# Side-chain replacements in a nanobody against a STAS/SEC14 domain protein

The target is a STAS/SEC14 domain-containing protein from Hymenobacter.

Target sequence: MLINYLLDGDGSCCTLTFEEADGWLRATWRGHVDAPEAMRGAENYLAQAGAFHCPYLLNDNVALQGSWFDSVEWLERVWLPQALQRGLHYVAHVVQADTHTDILTLTFPEPLVGVLELQIFHQVAEAEEWLRSCQQRAALE

Starting nanobody, numbered sequentially along its chain: QLQLVESGGGLVQAGGSMRLSCAASRNISYFSVGWHRQAPGKQRELVAKIYKGVTDYADSVKGRFTISRDNTKNTVYLQMNSLKVEDTAVYYCAAAALFSPSAYWGQGTQVTVSS

Computed backbone of the complex, before any changes:
């Protein structure tokens, strides 16, 4: 189900969907996305996500271009606490594989243990498998 | 955009010490920063990482290497003590944020440990 579609004047976009068959929210980023566009898409998540009470997010950056640098502090300091308050607990973050060392080696979830599970993948299919495993774990608890 | 510039490498005798610096062109206080190394014929490997004061190290360097950061200078350091010949490599600085779609990399600095 399409929840929202944000289109910028240069054709870049952020799409937020609820994947009814899978039970997670999906944010999909396409084109040259700058920091204001990133912040608008993230704010749209906050406005919409509470109605779903969905703890699962697939954040798909496979087609993302552009620089997010100026949005990084805001996402961690301002956005994330509000997303957690709306029930976010599991994030599958999909990135492009193009380096000598995978971005996964730099991830640092220890301050977030027990608060947020975030995993980084190079392929959407791997992210989906991980989210299904999280759902199975939560069903047993 | 973010640029990372490594410095401080060079030639050092085994048992010696060396300090590497990674200078960032912008504020990286919300980034995880890692030192990686690549020895000849080997894959690049994580040596140490730091995020908001939390640190982690490869087993091969624990107790000998210390990562630290000075956010007022946008600089991350790797203090390397008790150096061994097997520590010889090109050392790279990398940075990524929690929601980054990719990492930023420096150009590398050579560290050579002689016996």
């Amino acid at each position: 189900m399409l929840i929202n579609y944000l289109l910028d004047g240069d054709g870049s976009c952020c799409t937020l969907t609820f994947e009814e068959a899978d039970g997670w929210l999906r944010a999909t980023w396409r084109g040259h996305v700058d920091a204001p566009e990133a912040m608008r898409g993230a704010e749209n998540y906050l406005a919409q996500a509470g109605a779903f009470h969905c703890p699962y997010l697939l954040n798909d950056n496979v087609a993302l271009q552009g620089s997010w640098f100026d949005s990084v502090e805001w996402l961690e300091r301002v956005w994330l606490p509000q997303a957690l308050q709306r029930g976010l607990h599991y994030v599958a973050h999909v990135v492009q594989a193009d380096t000598h060392t995978d971005i996964l080696t730099l991830t640092f979830p220890e301050p977030l243990v027990g608060v947020l599970e975030l995993q980084i993948f190079h392929q959407v299919a791997e992210a989906e498998e991980w989210l299904r495993s999280c759902q199975q774990r939560a069903a047993l608890e | 955009q973010l640029q990372l510039v490594e410095s401080g490498g060079g030639l050092v005798q085994a048992g010696g010490s060396m300090r590497l610096s990674c200078a960032a062109s912008r504020n990286i206080s919300y980034f995880s920063v890692g030192w990686h190394r690549q020895a000849p014929g080997k894959q690049r490997e994580l040596v140490a990482k730091i995020y908001k004061g939390v640190t982690d190290y490869a087993d091969s360097v624990k107790g000998r290497f210390t990562i630290s950061r000075d956010n007022t200078k946008n600089t991350v350091y790797l203090q390397m003590n008790s150096l061994k010949v097997e520590d010889t490599a090109v050392y790279y600085c990398a940075a990524a944020a929690l929601f980054s779609p990719s990492a930023y990399w420096g150009q590398g600095t050579q560290v050579t440990v002689s016996s």

Every structure and binding outcome described here is a computational prediction, not a measurement.

## Ser32Lys + Tyr51Ala

Ser32Lys in CDR1 plus Tyr51Ala in CDR2 ranks far lower than the starting design, which remains the current lead. Both original residues touch target Phe108, and the tyrosine also meets target Pro111 and hydrogen-bonds to Glu76. Alanine has neither ring nor hydroxyl, and lysine may crowd the serine's site, but no reliable complex emerges to show this.

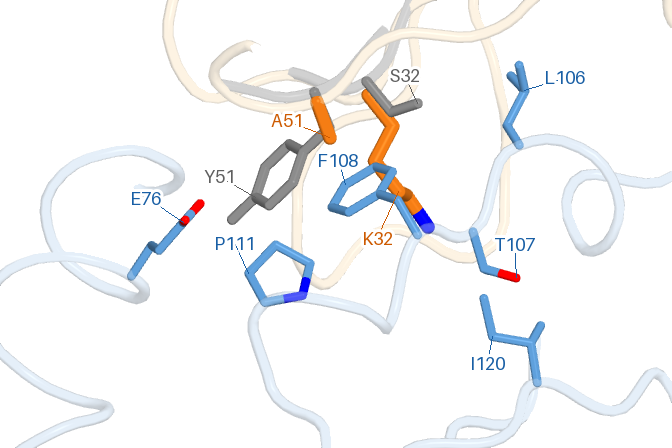
Ser32Lys + Tyr51Ala overlaid on the earlier pose, with old side chains gray, new ones orange and target residues, including Glu76, Phe108 and Pro111, blue. Dashes in these pictures mark polar contacts in a single prediction; the text goes by what most predictions agree on, which may be fewer bonds.

## Phe99Met + Ser100Met + Ser102Glu

With Phe99Met + Ser100Met + Ser102Glu in CDR3, the design ranks higher and becomes the current lead. Met99 keeps the phenylalanine's hydrophobic partners, target Leu75, Trp79 and Leu118, and adds Leu80. Position 100 moves its backbone hydrogen bond from target His93 to Trp68, and its longer side chain reaches target Trp29, Ala38, Trp68 and Leu75. Glu102 also lies against target Trp68, whereas serine only grazed Ile103. Burying more nonpolar surface plausibly helps, but the nanobody also repositions, and no single replacement can take the credit.

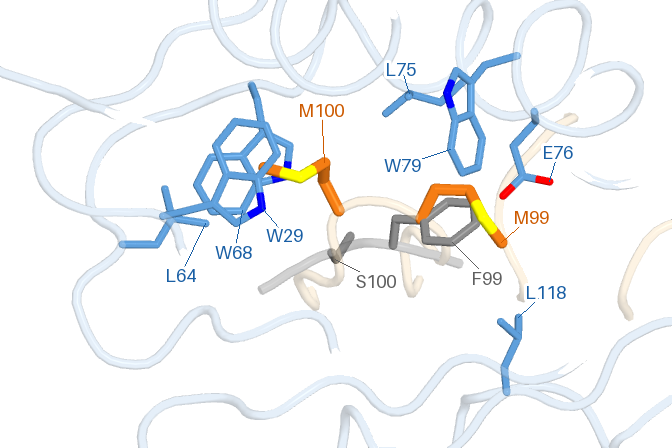
Phe99Met + Ser100Met among target Trp29, Trp68, Leu75, Trp79 and Leu118.

## Ser32Asp + Tyr51Asn

Ser32Asp + Tyr51Asn ranks far lower and is discarded. In the current lead, Ser32 hydrogen-bonds to the backbone of target Thr107, Tyr51 bonds to target Glu76, and both touch target Pro109. The new design cannot be placed with confidence. Asparagine may be too short to stand in for tyrosine, and aspartate's charge may be costly to bury.

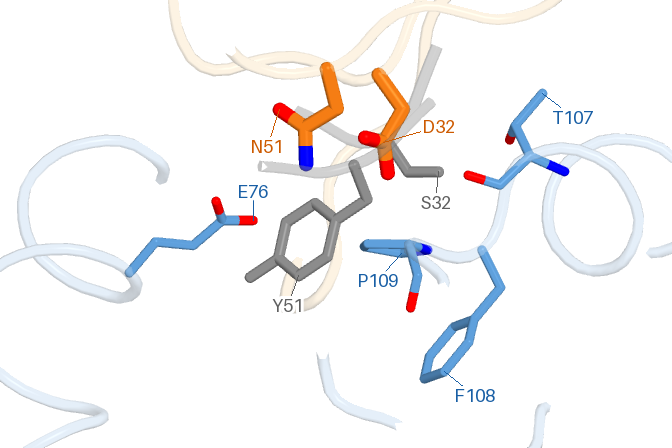
Ser32Asp + Tyr51Asn beside target Glu76, Thr107, Phe108 and Pro109.

## Asn27Asp + Glu102Arg

Pairing Asn27Asp in CDR1 with Glu102Arg in CDR3 lowers the ranking, so neither is kept. Position 27 only skims the target with either side chain. Arg102 gives up the glutamate's packing against target Trp68, and binder Met100 moves from target Trp29 and Ala38 to Phe69 and Val72. The disturbance in CDR3 seems the likelier cause.

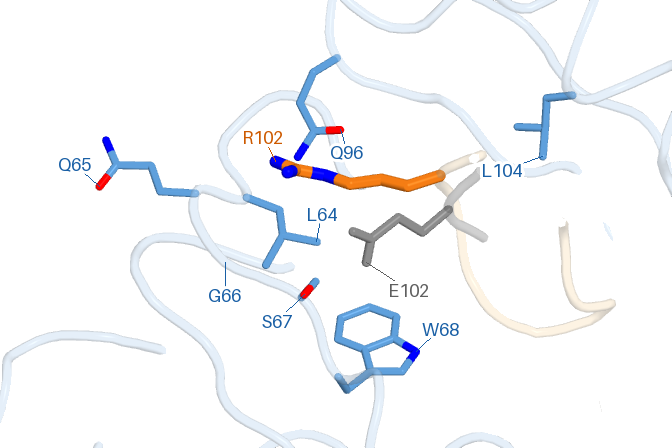
Glu102Arg near target Gly66, Ser67, Trp68, Gln96 and Leu104.

## Val33Tyr + Pro101Thr

The design carrying Val33Tyr in CDR1 and Pro101Thr in CDR3 ranks far lower and is dropped. Tyr33, like valine, makes only glancing contact. Thr101 keeps target His93 but trades Leu104 and Phe108 for Val95. The nanobody shifts, separating its Tyr30 from target Glu76 and Arg77 and its Phe31 from target Val72. Either the added bulk or the loss of proline's rigidity could be responsible.

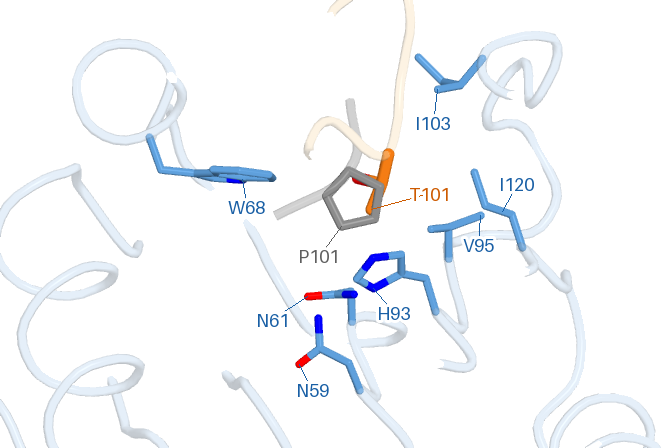
Pro101Thr with target Trp68, His93, Val95 and Ile120.

## Asp56Asn + Met99Phe

Asp56Asn + Met99Phe ranks lower, leaving the current lead in place. In CDR2, Asn56 removes a negative charge near target Glu110 and rests against that residue, which looks favorable. However, Phe99 loses target Leu75 and Leu80, while binder Met100 loses target Trp29, Ala38 and its backbone bond to Trp68. Flexible methionine may suit this loop arrangement better than a rigid ring.

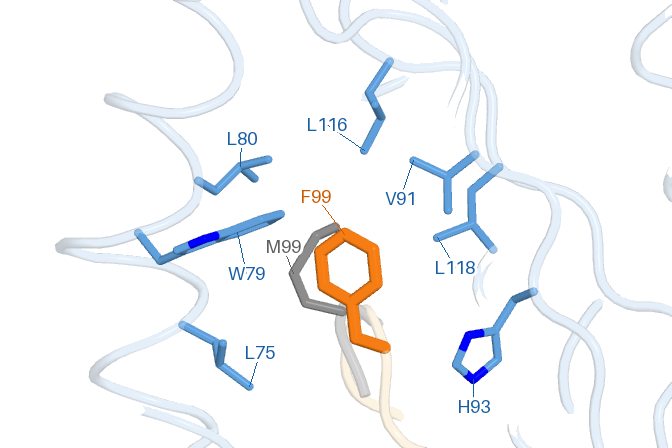
Met99Phe among target Leu75, Trp79, Leu80 and Leu118.

## Asp56Gly + Ala96Asp + Met99Leu

Together, Asp56Gly + Ala96Asp + Met99Leu rank far lower and are set aside. No dependable binding arrangement is predicted, so the cause is uncertain. Asp96 puts a charge where a small CDR3 methyl group met target Thr107. Branched Leu99 may fit the target's leucines and Trp79 less well, and Gly56 may loosen CDR2 even as it relieves repulsion from target Glu110.

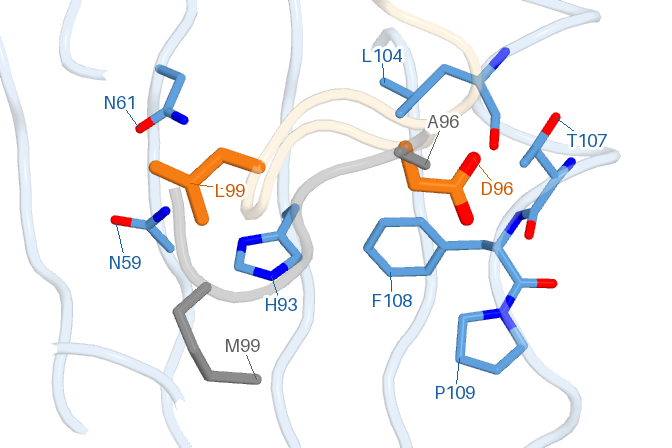
Ala96Asp + Met99Leu overlaid on the earlier pose, with target His93, Leu104, Thr107 and Phe108.

## Tyr30Trp + Ala96Leu

Tyr30Trp + Ala96Leu ranks higher, and both replacements join the current lead. In CDR1, Trp30 lays a larger ring against the same helical target residues, Glu73, Glu76 and Arg77, whose carbon stems offer packing surface despite their charged tips. Position 96 leaves target Thr107 for the hydrophobic Leu104 and Ile120. Binder Lys52 regains a salt bridge with target Glu76, although binder Ser32 loses its hydrogen bond. Fuller packing at either site could explain the gain.

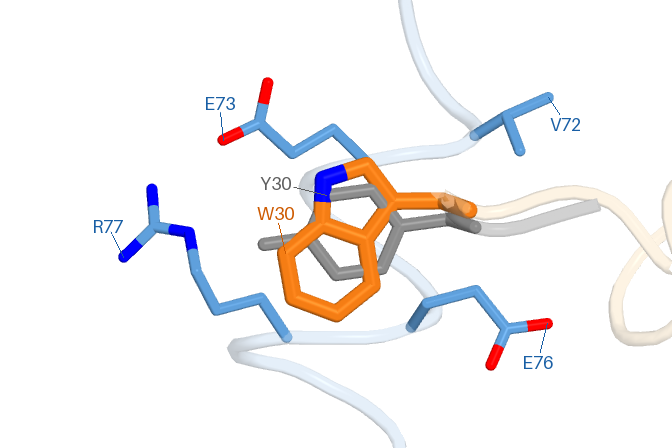
Tyr30Trp against target Val72, Glu73, Glu76 and Arg77.

## Tyr51Ser + Leu98Tyr

A far lower ranking follows Tyr51Ser + Leu98Tyr, and the current lead stands. The prediction settles on no trustworthy complex. Serine retains a hydroxyl but probably cannot reach target Glu76 as Tyr51 does. In CDR3, Leu98 touches target Phe108 and bonds through its backbone to His93, an arrangement that a bulkier tyrosine might disrupt.

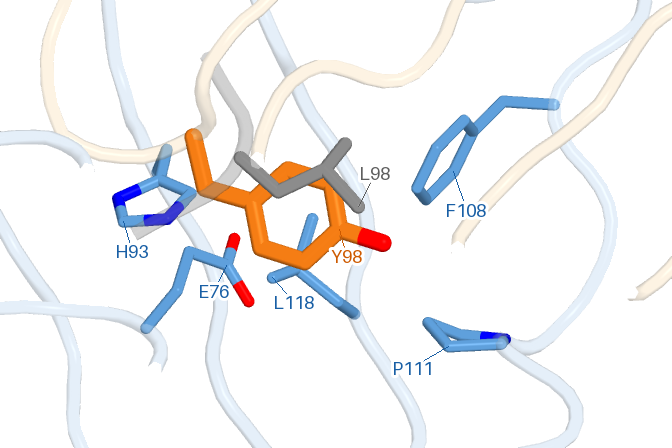
Leu98Tyr overlaid on the earlier pose near target His93, Phe108 and Leu118.

## Met99Phe + Glu102Ser

Restoring two starting residues through Met99Phe + Glu102Ser gives a design that ranks far lower and is not kept. Phe99 holds target Leu75 and Trp79 but misses Leu80, and Ser102 lacks the glutamate's hydrogen bonds to target Ser67 and the Trp68 backbone. Binder Met100 switches its backbone bond from target Trp68 to His93 and leaves Trp29, suggesting that its placement depends on its neighbors.

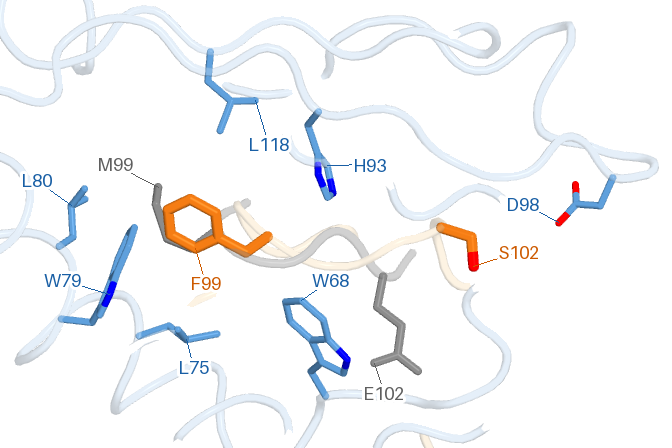
Met99Phe + Glu102Ser with target Trp68, Leu75, Trp79, His93 and Asp98.

## Lys52Arg + Val54Arg

The CDR2 pair Lys52Arg + Val54Arg ranks higher and is carried into the current lead. Arg52 preserves the salt bridge to target Glu76, adds a hydrogen bond to that residue's backbone and touches target Leu112, previously the valine's partner. Arg54 lies along target Phe108 and bonds to the backbone of Glu110. Arginine's long stem and multiple hydrogen-bond donors appear well suited to this mixed acidic and nonpolar surface.

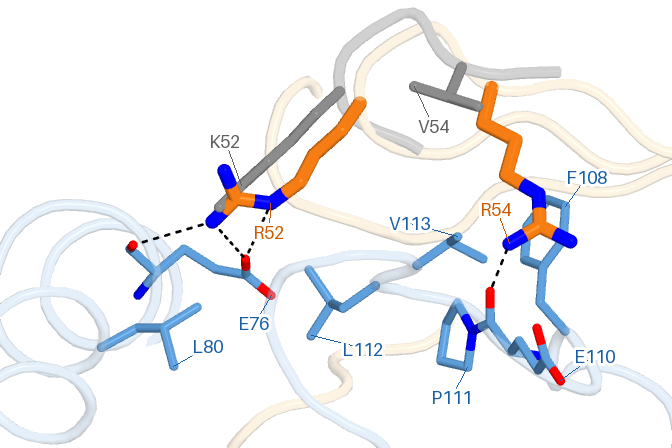
Lys52Arg + Val54Arg beside target Glu76, Phe108, Glu110 and Leu112.

## Trp30Glu + Arg52Lys

Trp30Glu + Arg52Lys ranks far lower, so the current lead is unchanged. Glu30 loses target Glu73 and Arg77 and sits against Glu76, where like charges may repel. Lys52 now has no stable partner, although lysine formed a salt bridge here in earlier designs. Its disengagement may therefore reflect the new acid at position 30.

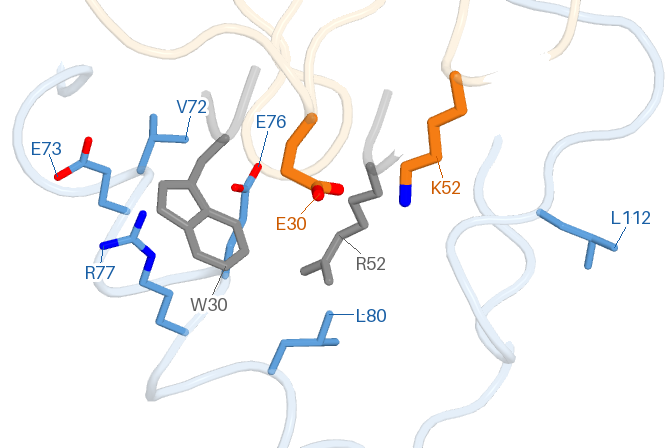
Trp30Glu + Arg52Lys near target Glu73, Glu76, Arg77 and Leu112.

## Leu96Trp + Glu102Leu

With Leu96Trp + Glu102Leu, the design ranks far lower and is rejected. Leu96 touches target Ile103 and Leu106 in the current lead, whereas tryptophan meets Leu104, Phe108 and Pro109. Leu102 cannot reproduce the glutamate's hydrogen bonds. The nanobody moves, and its His36, Lys49 and Tyr51 lose packing contacts. An oversized ring, a missing polar anchor or both may displace it.

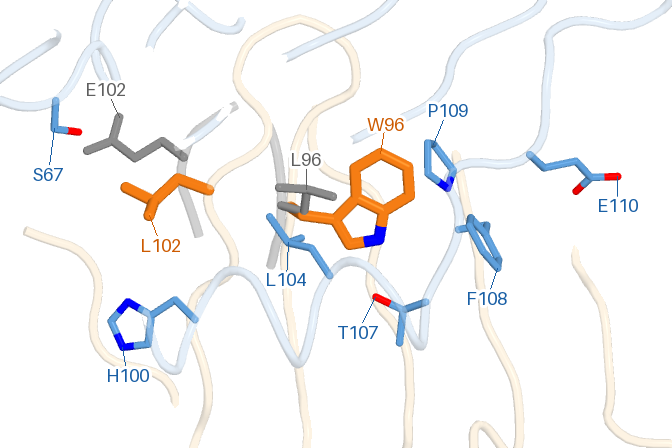
Leu96Trp + Glu102Leu with target Ser67, Leu104, Phe108 and Pro109.

## Phe31His + Arg54Val + Leu98Thr

Phe31His + Arg54Val + Leu98Thr ranks far lower and goes no further. No convincing complex is modelled. Histidine and threonine bring polarity where Phe31 in CDR1 covers target Phe69 and Val72 and where Leu98 meets target Leu118. Val54 forfeits the bond to target Glu110, but earlier leads tolerated valine, so suspicion falls mainly on the other two.

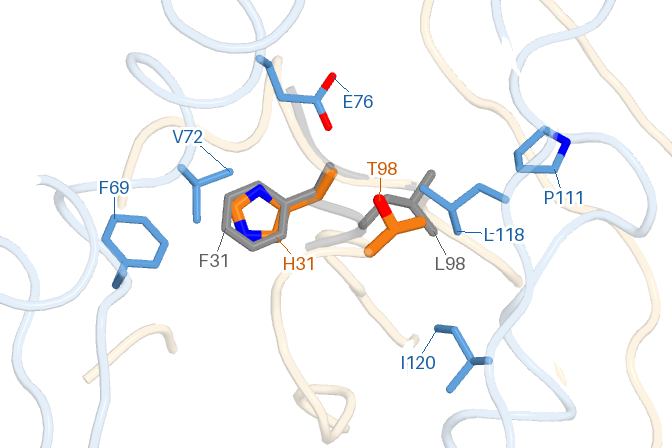
Phe31His + Leu98Thr overlaid on the earlier pose, with target Phe69, Val72 and Leu118.

## Ser32Phe + Tyr51Lys

Combining Ser32Phe + Tyr51Lys sends the ranking far lower, and neither is retained. Phe32 packs against target Phe108, which serine only brushed. Lys51 forms a salt bridge with target Glu76 but loses the tyrosine's packing against Phe108, Pro111 and Leu112. As with alanine, asparagine and serine here, the missing ring is a plausible cause, though position 51 never changes alone.

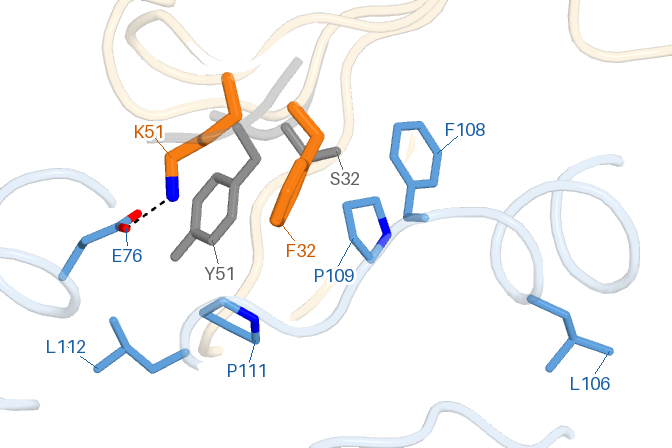
Ser32Phe + Tyr51Lys among target Glu76, Phe108, Pro111 and Leu112.

## Arg26Val + Trp30Met

In CDR1, Arg26Val + Trp30Met ranks far lower and is not adopted. Val26 still touches target Phe69 but cannot make the arginine's salt bridge with Asp70. Met30 keeps target Glu76 and Arg77 while losing Glu73. Binder Glu102 also loses its bond to the target Trp68 backbone, so the cost may extend into CDR3.

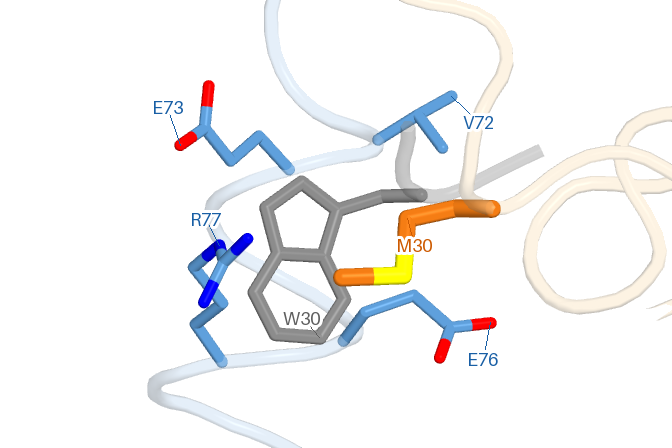
Trp30Met against target Val72, Glu73, Glu76 and Arg77.

## The final design and what the target favors

The best design carries Tyr30Trp + Lys52Arg + Val54Arg + Ala96Leu + Phe99Met + Ser100Met + Ser102Glu. It ranks far higher than the start, and its interface is predicted with confidence.

Final sequence: QLQLVESGGGLVQAGGSMRLSCAASRNISWFSVGWHRQAPGKQRELVAKIYRGRTDYADSVKGRFTISRDNTKNTVYLQMNSLKVEDTAVYYCAALALMMPEAYWGQGTQVTVSS

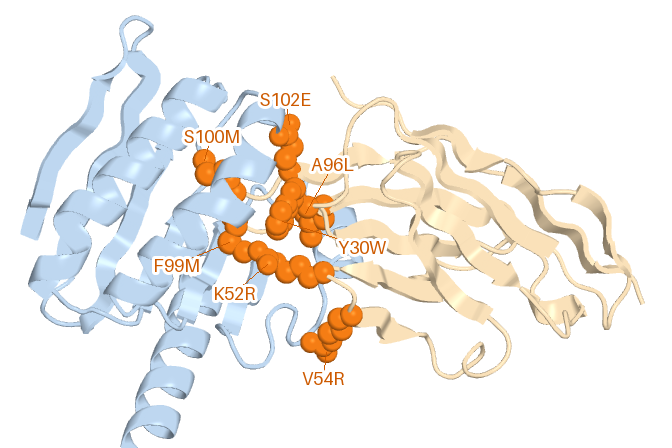
The whole final complex, with the target pale blue, the binder pale orange and side chains that differ from the start as orange spheres.

Because the replacements come in groups, preferences at single positions are inferences. In CDR3, the predictions favor flexible or medium-sized hydrophobic side chains: Leu96 against target Ile103 and Leu106, Leu98 against target Leu118, Met99 between target Leu75, Leu80 and Leu118, and Met100 against target Trp29 and Trp68. They also favor keeping Pro101, followed by a glutamate that accepts hydrogen bonds from target Ser67 and Trp68.

In CDR1, they favor aromatic rings at positions 30 and 31 along the target helix, with Arg26 paired to target Asp70. In CDR2, they favor Tyr51, which combines nonpolar packing with a bond to target Glu76, and arginines at 52 and 54 that reach the target backbone.

The predictions argue against replacing binder Tyr51 or Glu102, returning phenylalanine to position 99, placing acids at 30 or 96, enlarging 96 to tryptophan, or making 31 and 98 more polar. Overall, they favor added packing and hydrogen bonds that leave these anchors in place.